A single tyrosine stands among the largely aliphatic side chains of a helical surface on PhoU, a phosphate-specific transport system accessory protein, here from a bioreactor metagenome. This surface is the site for a 79-residue, three-helix minibinder. All structures below are modeled, and every effect on binding is a prediction drawn from them, not a measurement.

The target sequence is: MTTDLRKIVTVMKASADLERIGDHAVSIAKSTIKVKGKKHDADIETAIAETALKVMDMVKEVLDAYVVLDAERAREIAARDTQIDAAAKNIYENCIEQMKQDPEIVLGGTNYMRISTYLERIGDYVTNISEWIIYLDSGEVVELNVHHKI

The starting binder, which serves as the first lead, is: DDDDDELRDKLRELSKKGDDIEIILAITPDILRDGRDDDDGEEYERLIKRVEKRFKRRFEEIEEILRELLERDDDDKDD

In silico complex, binder last:
């Protein structure tokens, strides 16, 4: 029996998306380290921590869904990206507001803004993986990314 | 079929490589919680570099396996 080229190519594409997720996760951690020794904002850091854990759950779940080719789960996981987009936008905007009020937060705050951008991008890459799961399951080509960017 | 089982096995290998990504994301709250001390930053940087190097090597290996599968599928078509 001949291996389906569609299956192999989509796994290659999903692997590339996962590598990009990994690169952005490393960037988040590096930016987080750069906040050490600078002035912190506890409310922004709480939002970052909560969002990072939500993104981590989405990455775990989309890979589990890929293993079993569960397209319905993939759509549900991709729909959670709206929450990540909103959280990232709020973090970004709150950083700007705190910078206006307290110049000492600027050095830490620029790293918070980078982190919010990287979290949003990981969410986007998770939706790409969800699209590959749906394509493998049904042959349907869908676009799950919405146009809500920071 | 046997091709579907092989694909499923490669997907499981890919999922295991995702564990390194989970490690990096999971330590973000810990770094934030440990406060302002620059001494801790060097230990976290070493951990992140070690995990990143392992993660990148694993993706190179996966890409080679997937390329081999594409070449094998091409040979089957010719026959």
């Amino acid at each position: 029996m001949t291996t389906d080229l569609r299956k192999i190519v989509t796994v290659m594409k999903a692997s590339a998306d996962l590598e990009r997720i990994g690169d952005h996760a490393v960037s988040i951690a590096k930016s987080t380290i750069k906040v050490k020794g600078k002035k912190h904002d506890a409310d922004i850091e709480t939002a970052i921590a909560e969002t990072a854990l939500k993104v981590m759950d989405m990455v775990k779940e989309v890979l589990d869904a890929y293993v079993v080719l569960d397209a319905e789960r993939a759509r549900e996981i991709a729909a959670r990206d709206t929450q990540i987009d909103a959280a990232a936008k709020n973090i970004y905007e709150n950083c700007i507001e705190q910078m206006k009020q307290d110049p000492e937060i600027v050095l830490g705050g620029t790293n918070y803004m980078r982190i919010s951008t990287y979290l949003e991008r990981i969410g986007d890459y998770v939706t790409n993986i969800s699209e590959w799961i749906i394509y493998l399951d049904s042959g349907e080509v869908v676009e799950l990314n919405v146009h809500h960017k920071i | 079929d046997d091709d579907d089982d092989e694909l499923r096995d490669k997907l499981r290998e890919l999922s295991k490589k995702g564990d390194d990504i989970e490690i990096i994301l999971a330590i973000t709250p810990d770094i934030l919680r440990d406060g302002r001390d620059d001494d801790d930053g060097e230990e976290y940087e070493r951990l992140i570099k070690r995990v990143e190097k392992r993660f990148k090597r694993r993706f190179e290996e996966i890409e080679e396996i997937l390329r081999e599968l594409l070449e094998r599928d091409d040979d089957d078509k010719d026959d």

The first step, I21S+E22L+E52S, is predicted to perform far worse against the target than the current lead. In the lead, binder I21 rests on target L18, I21 and G22, binder E22 on target M56 and K60, and binder E52 on target V26. The variant has no reliable docked position. Serine at 21 plausibly leaves a hydrophobic patch uncovered, but three simultaneous substitutions cannot be judged separately. None is kept.

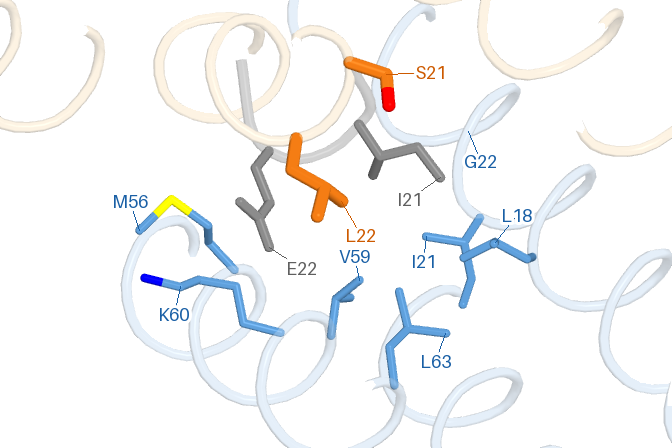
I21S and E22L laid onto the earlier pose near target L18, I21, M56 and K60, with old side chains gray, new ones orange and target residues blue. The close-ups each come from a single predicted structure, whose polar contacts are dashed; some don't hold up in repeat predictions, and the text doesn't count them.

D1E+D76Q+K77N appears to have little effect on predicted binding. All three positions lie in the binder's terminal loops. D1 only grazes target M1, and neither its replacement nor the residues at 76 and 77, old or new, hold a lasting contact. Such peripheral positions probably matter little, and the lead is unchanged.

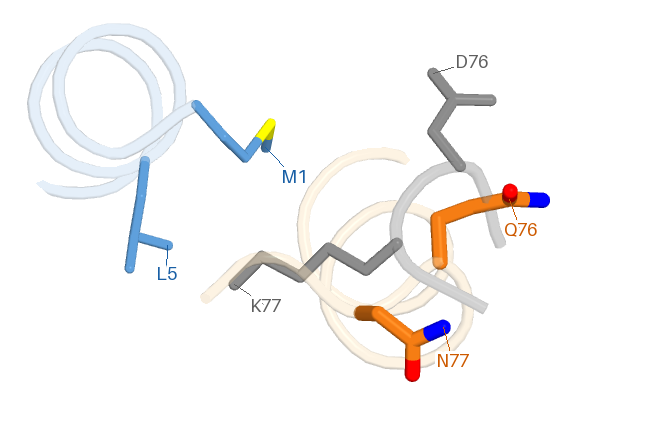
D76Q and K77N, shown with target M1 and L5.

If Y44F goes ahead, the current lead is expected to remain much the better binder. Binder Y44, in helix 2, lies against target I33. Phenylalanine removes only the hydroxyl, yet the complex can no longer be modeled with confidence. The packing contact does not explain so large an effect, and tyrosine stays.

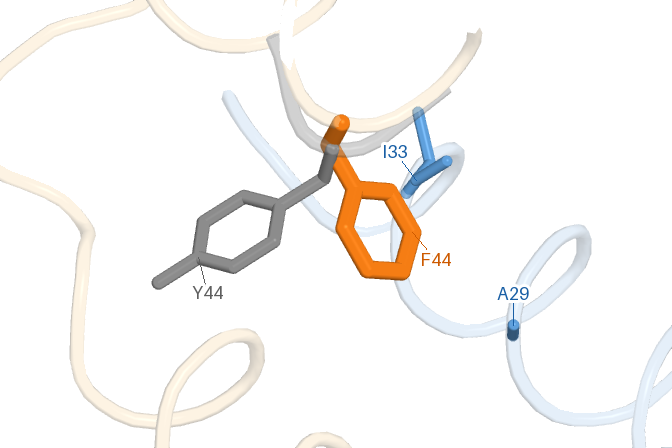
Y44F beside target A29 and I33.

The predicted result for I21Q+D37Y+Y44W is a large setback, with no dependable pose. Binder position 21 again turns polar opposite target L18 and I21, a larger ring replaces the tyrosine on target I33, and loop residue D37, which brushes target K36, becomes aromatic. The changes at 21 and 44 are the likelier causes, though neither is isolated. The set is dropped.

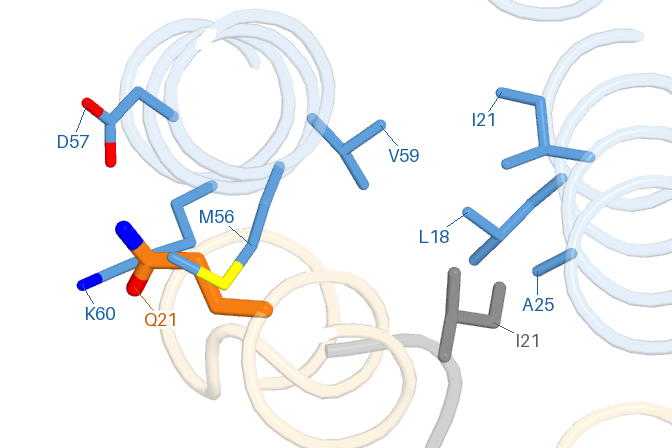
I21Q laid onto the earlier pose, near target L18, I21, A25 and M56.

L14M gives a binder likely to be on par with the current lead. In helix 1, the leucine contacts target S15 and L18, whereas methionine contacts A14 and S15. One hydrophobic side chain seems to stand in for another of similar size, and the lead retains leucine.

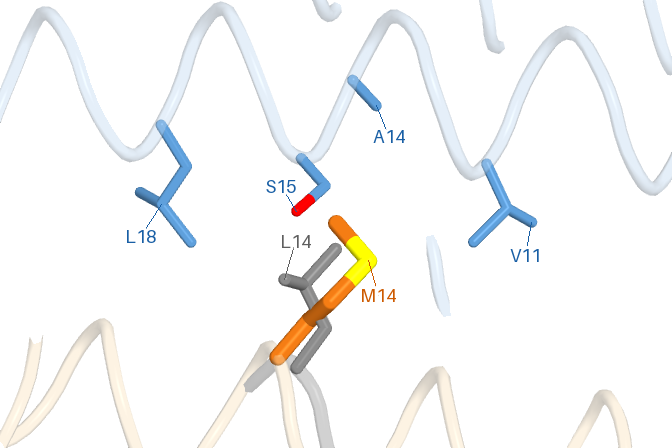
L14M among target V11, A14, S15 and L18.

Under E52D+F59Y+E63A, predicted binding is far worse, and the variant finds no convincing pose. Binder E52 lies on target V26, binder F59 in helix 3 covers target S15, L18 and E19, and binder E63 has no persistent partner. A shorter reach at 52 or a poorly accommodated hydroxyl at 59 could be responsible. All three substitutions are discarded.

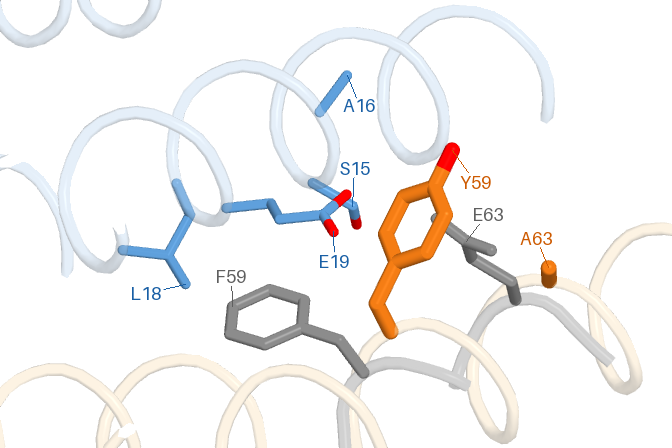
F59Y and E63A near target S15, A16, L18 and E19.

The S15Q variant is predicted to perform better than the current lead. The serine, in binder helix 1, scarcely reaches target L63, D64 and V67. Glutamine packs against L63 and V67 and hydrogen-bonds to D64. Its methylene groups and terminal amide appear well matched to a patch that is partly nonpolar and partly acidic. S15Q becomes the lead.

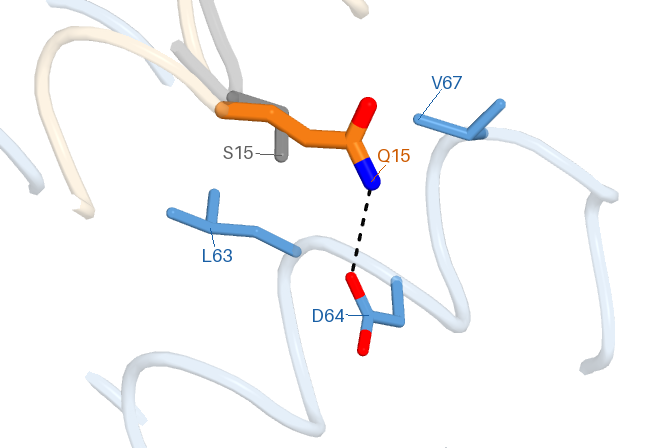
S15Q facing target L63, D64 and V67.

D4E appears to impair binding in the model. Binder D4, near the start of helix 1, forms a salt bridge with target K7, which the glutamate hardly touches. Binder D73 also loses contact with target L5, although a close approach of like charges between binder E63 and target E19 disappears. Since the charge at position 4 is conserved, the extra methylene probably misplaces the carboxylate. Aspartate stays.

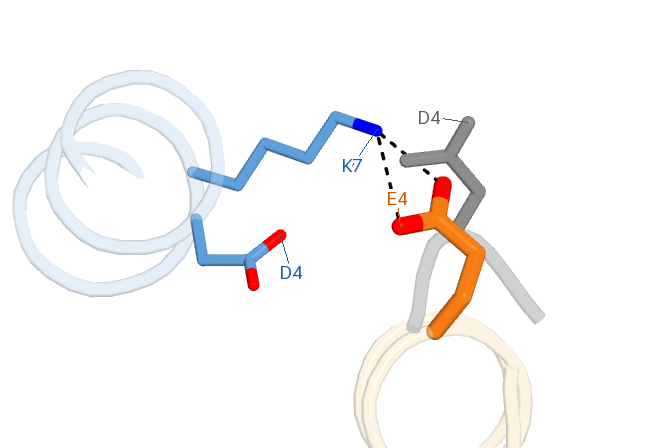
D4E with target D4 and K7.

If L66A is adopted, the current lead is predicted to remain the better binder. Binder L66, in helix 3, spans target V11 and M12, while alanine reaches only M12. Contacts between binder L11 and target V11, and between binder D73 and target L5, also lapse. The methyl group is probably too small to fill this hydrophobic space, so leucine is retained.

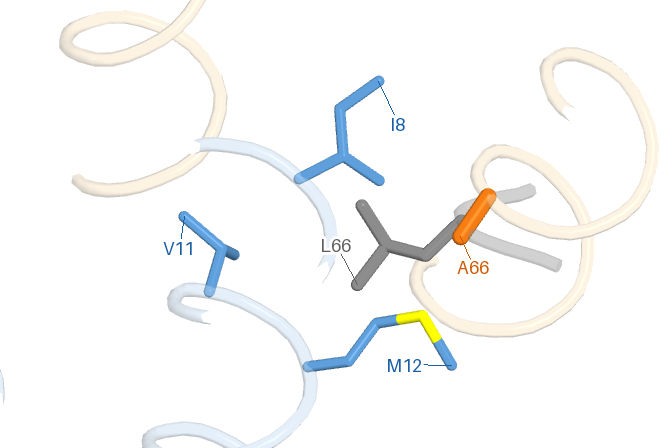
L66A opposite target I8, V11 and M12.

For D4A, the prediction is a large setback. Alanine cannot form the salt bridge to target K7, and the binder is no longer placed reliably. Together with D4E, this suggests that the position needs both a negative charge and the reach of aspartate. The lead stands.

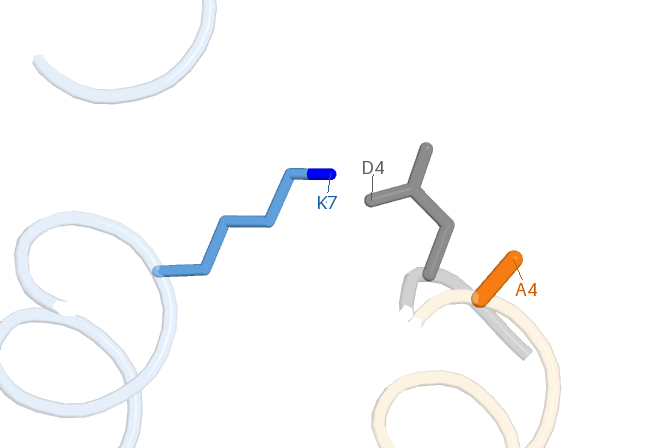
D4A near target K7.

P29V yields what is likely a better binder than the current lead. Proline and valine both contact target A49 and L53, while the neighboring binder T28 shifts from target A52 to T32. Position 29 lies within helix 1, where proline cannot donate a backbone hydrogen bond. Valine can, and it preserves the nonpolar contact, so the gain may come from a better-seated helix. P29V is carried forward.

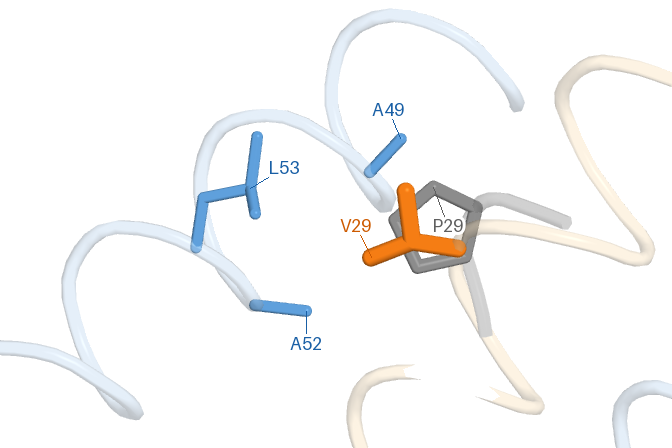
P29V against target A49, A52 and L53.

With T28D+L32D+L69A, binding is expected to be far worse, and no trustworthy pose emerges. In the lead, binder T28 meets target I28 and T32, binder L32 sits among target T32, E45, I48 and A49, and binder L69 skims target I8. The new carboxylates would face mostly nonpolar surface, one of them near the acidic E45. Burial of charge and repulsion are plausible explanations, though the substitutions are tested only together. None is retained.

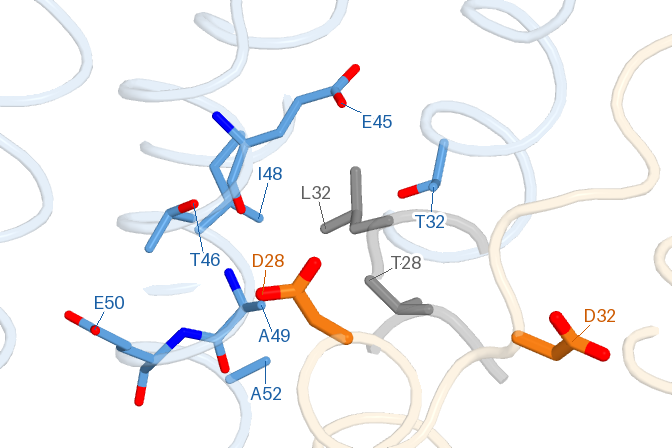
L32D and T28D laid onto the earlier pose, near target T32, E45, I48 and A49.

Against the target, D3F+T28V+L69M is predicted to outperform the current lead. Binder D3 has only a glancing contact with target T2, whereas phenylalanine lies against target D4, K7 and I8. Valine at 28 replaces threonine's hydroxyl with a methyl and adds target A29 to I28 and T32. Methionine at 69 settles onto target I8. Elsewhere, binder R8 gains a hydrogen bond to the backbone of target V67, while binder D73 approaches the like-charged target D4. Broader nonpolar coverage is a reasonable explanation, with the credit belonging to the set. All three enter the lead.

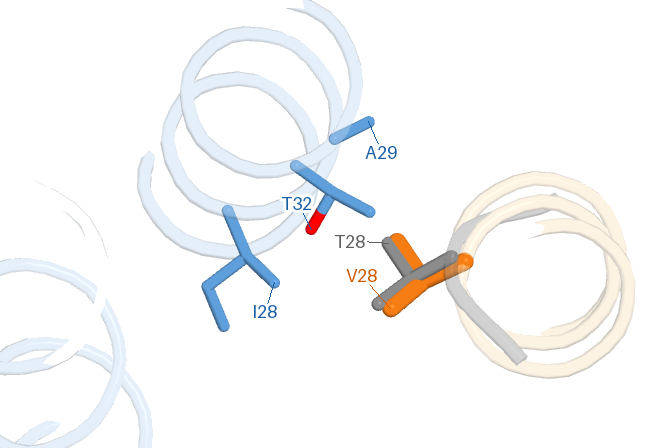
T28V beside target I28, A29 and T32.

L7Y+G18V+L70I appears to improve predicted binding. Binder Y7 keeps the leucine's contacts with target K7 and V11. Glycine at 18 barely approaches target L18 and L63, but valine engages both, along with V59 and K60. Binder I70 adds target M12 to the L5 and I8 that leucine touches. Meanwhile, binder F3 leaves target K7, and binder R8 and R12 lose their contacts with target V67. Filling the space above the glycine may outweigh these losses, although G18V is not tested alone. This variant becomes the lead.

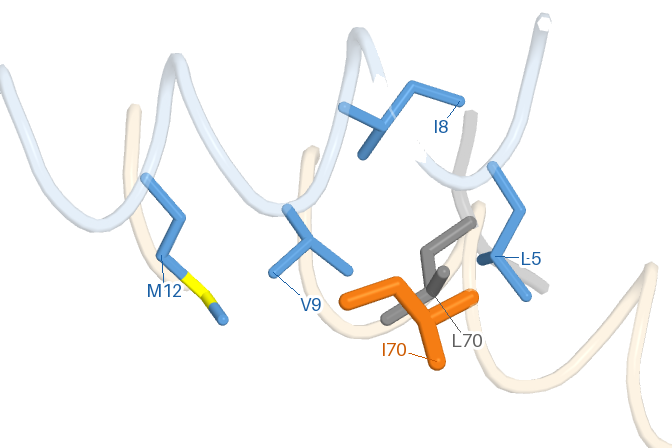
L70I among target L5, I8, V9 and M12.

If L14K+R33H+L66M goes ahead, the current lead is expected to be by far the better binder. Binder K14 makes no stable contact where leucine covers target S15 and L18. Binder M66 keeps target V11 but trades I8 and M12 for S15. Binder H33 packs against target A49, and binder R36 gains a backbone hydrogen bond to target K36. However, the salt bridge from binder D4 to target K7 is lost, as are the contacts of binder Y7. A charge at the hydrophobic position 14 may unseat this end of helix 1, though the other changes could contribute. The set is dropped.

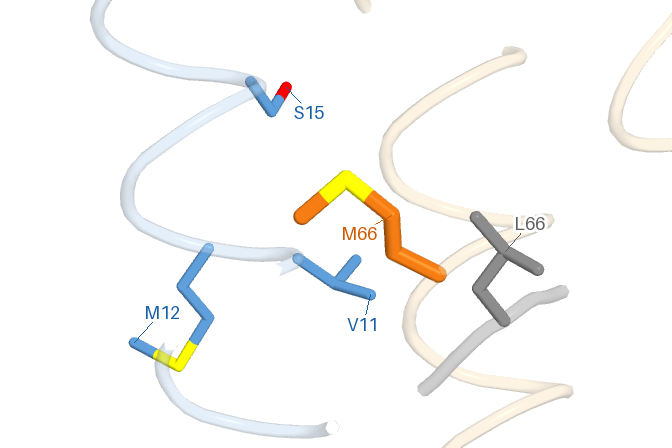
L66M near target V11, M12 and S15, with the old binder laid onto the new pose.

The predicted outcome for F3R+L32I+L66Y is a setback. Binder R3 exchanges packing on target D4 and I8 for a salt bridge to D4. Binder I32 keeps all of the leucine's partners, while binder Y66 holds target I8 and M12 but loses V11. Binder K10 and L14 pick up target V11, and L14 also reaches target L63, but binder Q15, I21 and I70 lose target V67, L18 and L5, respectively. The new contacts seem not to repay the disturbed packing, and the lead is unchanged.

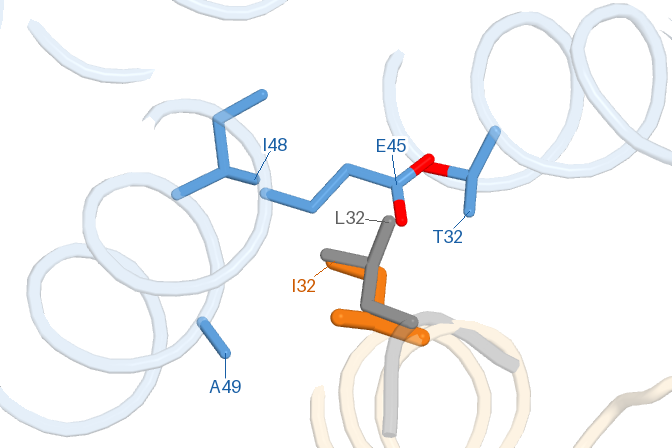
L32I among target T32, E45, I48 and A49.

The best design overall is therefore the lead produced by L7Y+G18V+L70I, which also carries D3F, S15Q, T28V, P29V and L69M. It is predicted to bind far better than the starting binder, with a confidently modeled interface.

Its sequence is: DDFDDEYRDKLRELQKKVDDIEIILAIVVDILRDGRDDDDGEEYERLIKRVEKRFKRRFEEIEEILREMIERDDDDKDD

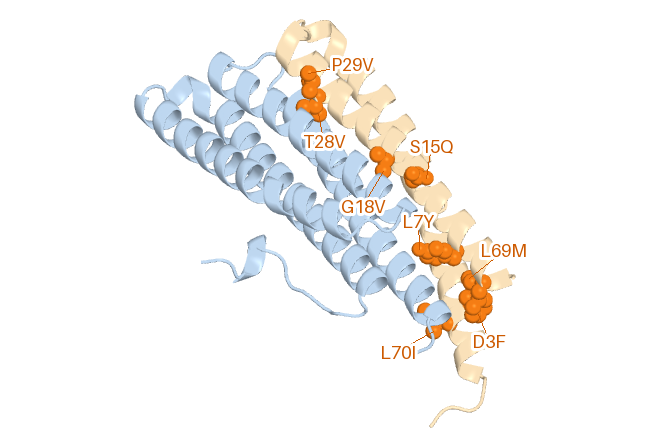
The final complex, with the target pale blue, the binder pale orange and side chains that differ from the start shown as orange spheres.

For this target, the predictions favor an extended, mostly hydrophobic interface with polar residues in specific places. Along binder helix 1, they favor leucine or methionine at 14, and nonpolar residues at 18 and 21 around target L18. Valines at 28 and 29 and leucine at 32 cover the region of target I28, T32, A49 and L53. Binder F3, L66, M69 and I70 gather around target I8, Y7 and L66 cover target V11, and L11 meets the target's tyrosine, Y66. Helices 2 and 3 also supply Y44 against target I33 and F59 against target L18. Several of these preferences rest on combined substitutions or modeled contacts alone.

Among polar residues, the models favor aspartate at binder position 4, paired with target K7, and glutamine at 15, although its hydrogen bond to target D64 does not persist in the final complex. Binder E22, R36 and K56 add salt bridges to target K60, E45 and the E19 and D23 pair, respectively. The predictions disfavor proline at binder position 29, alanine at 66, and even conservative changes at 4 and 44. More tentatively, they argue against polar replacements at 21 and charges at 14, 28 and 32.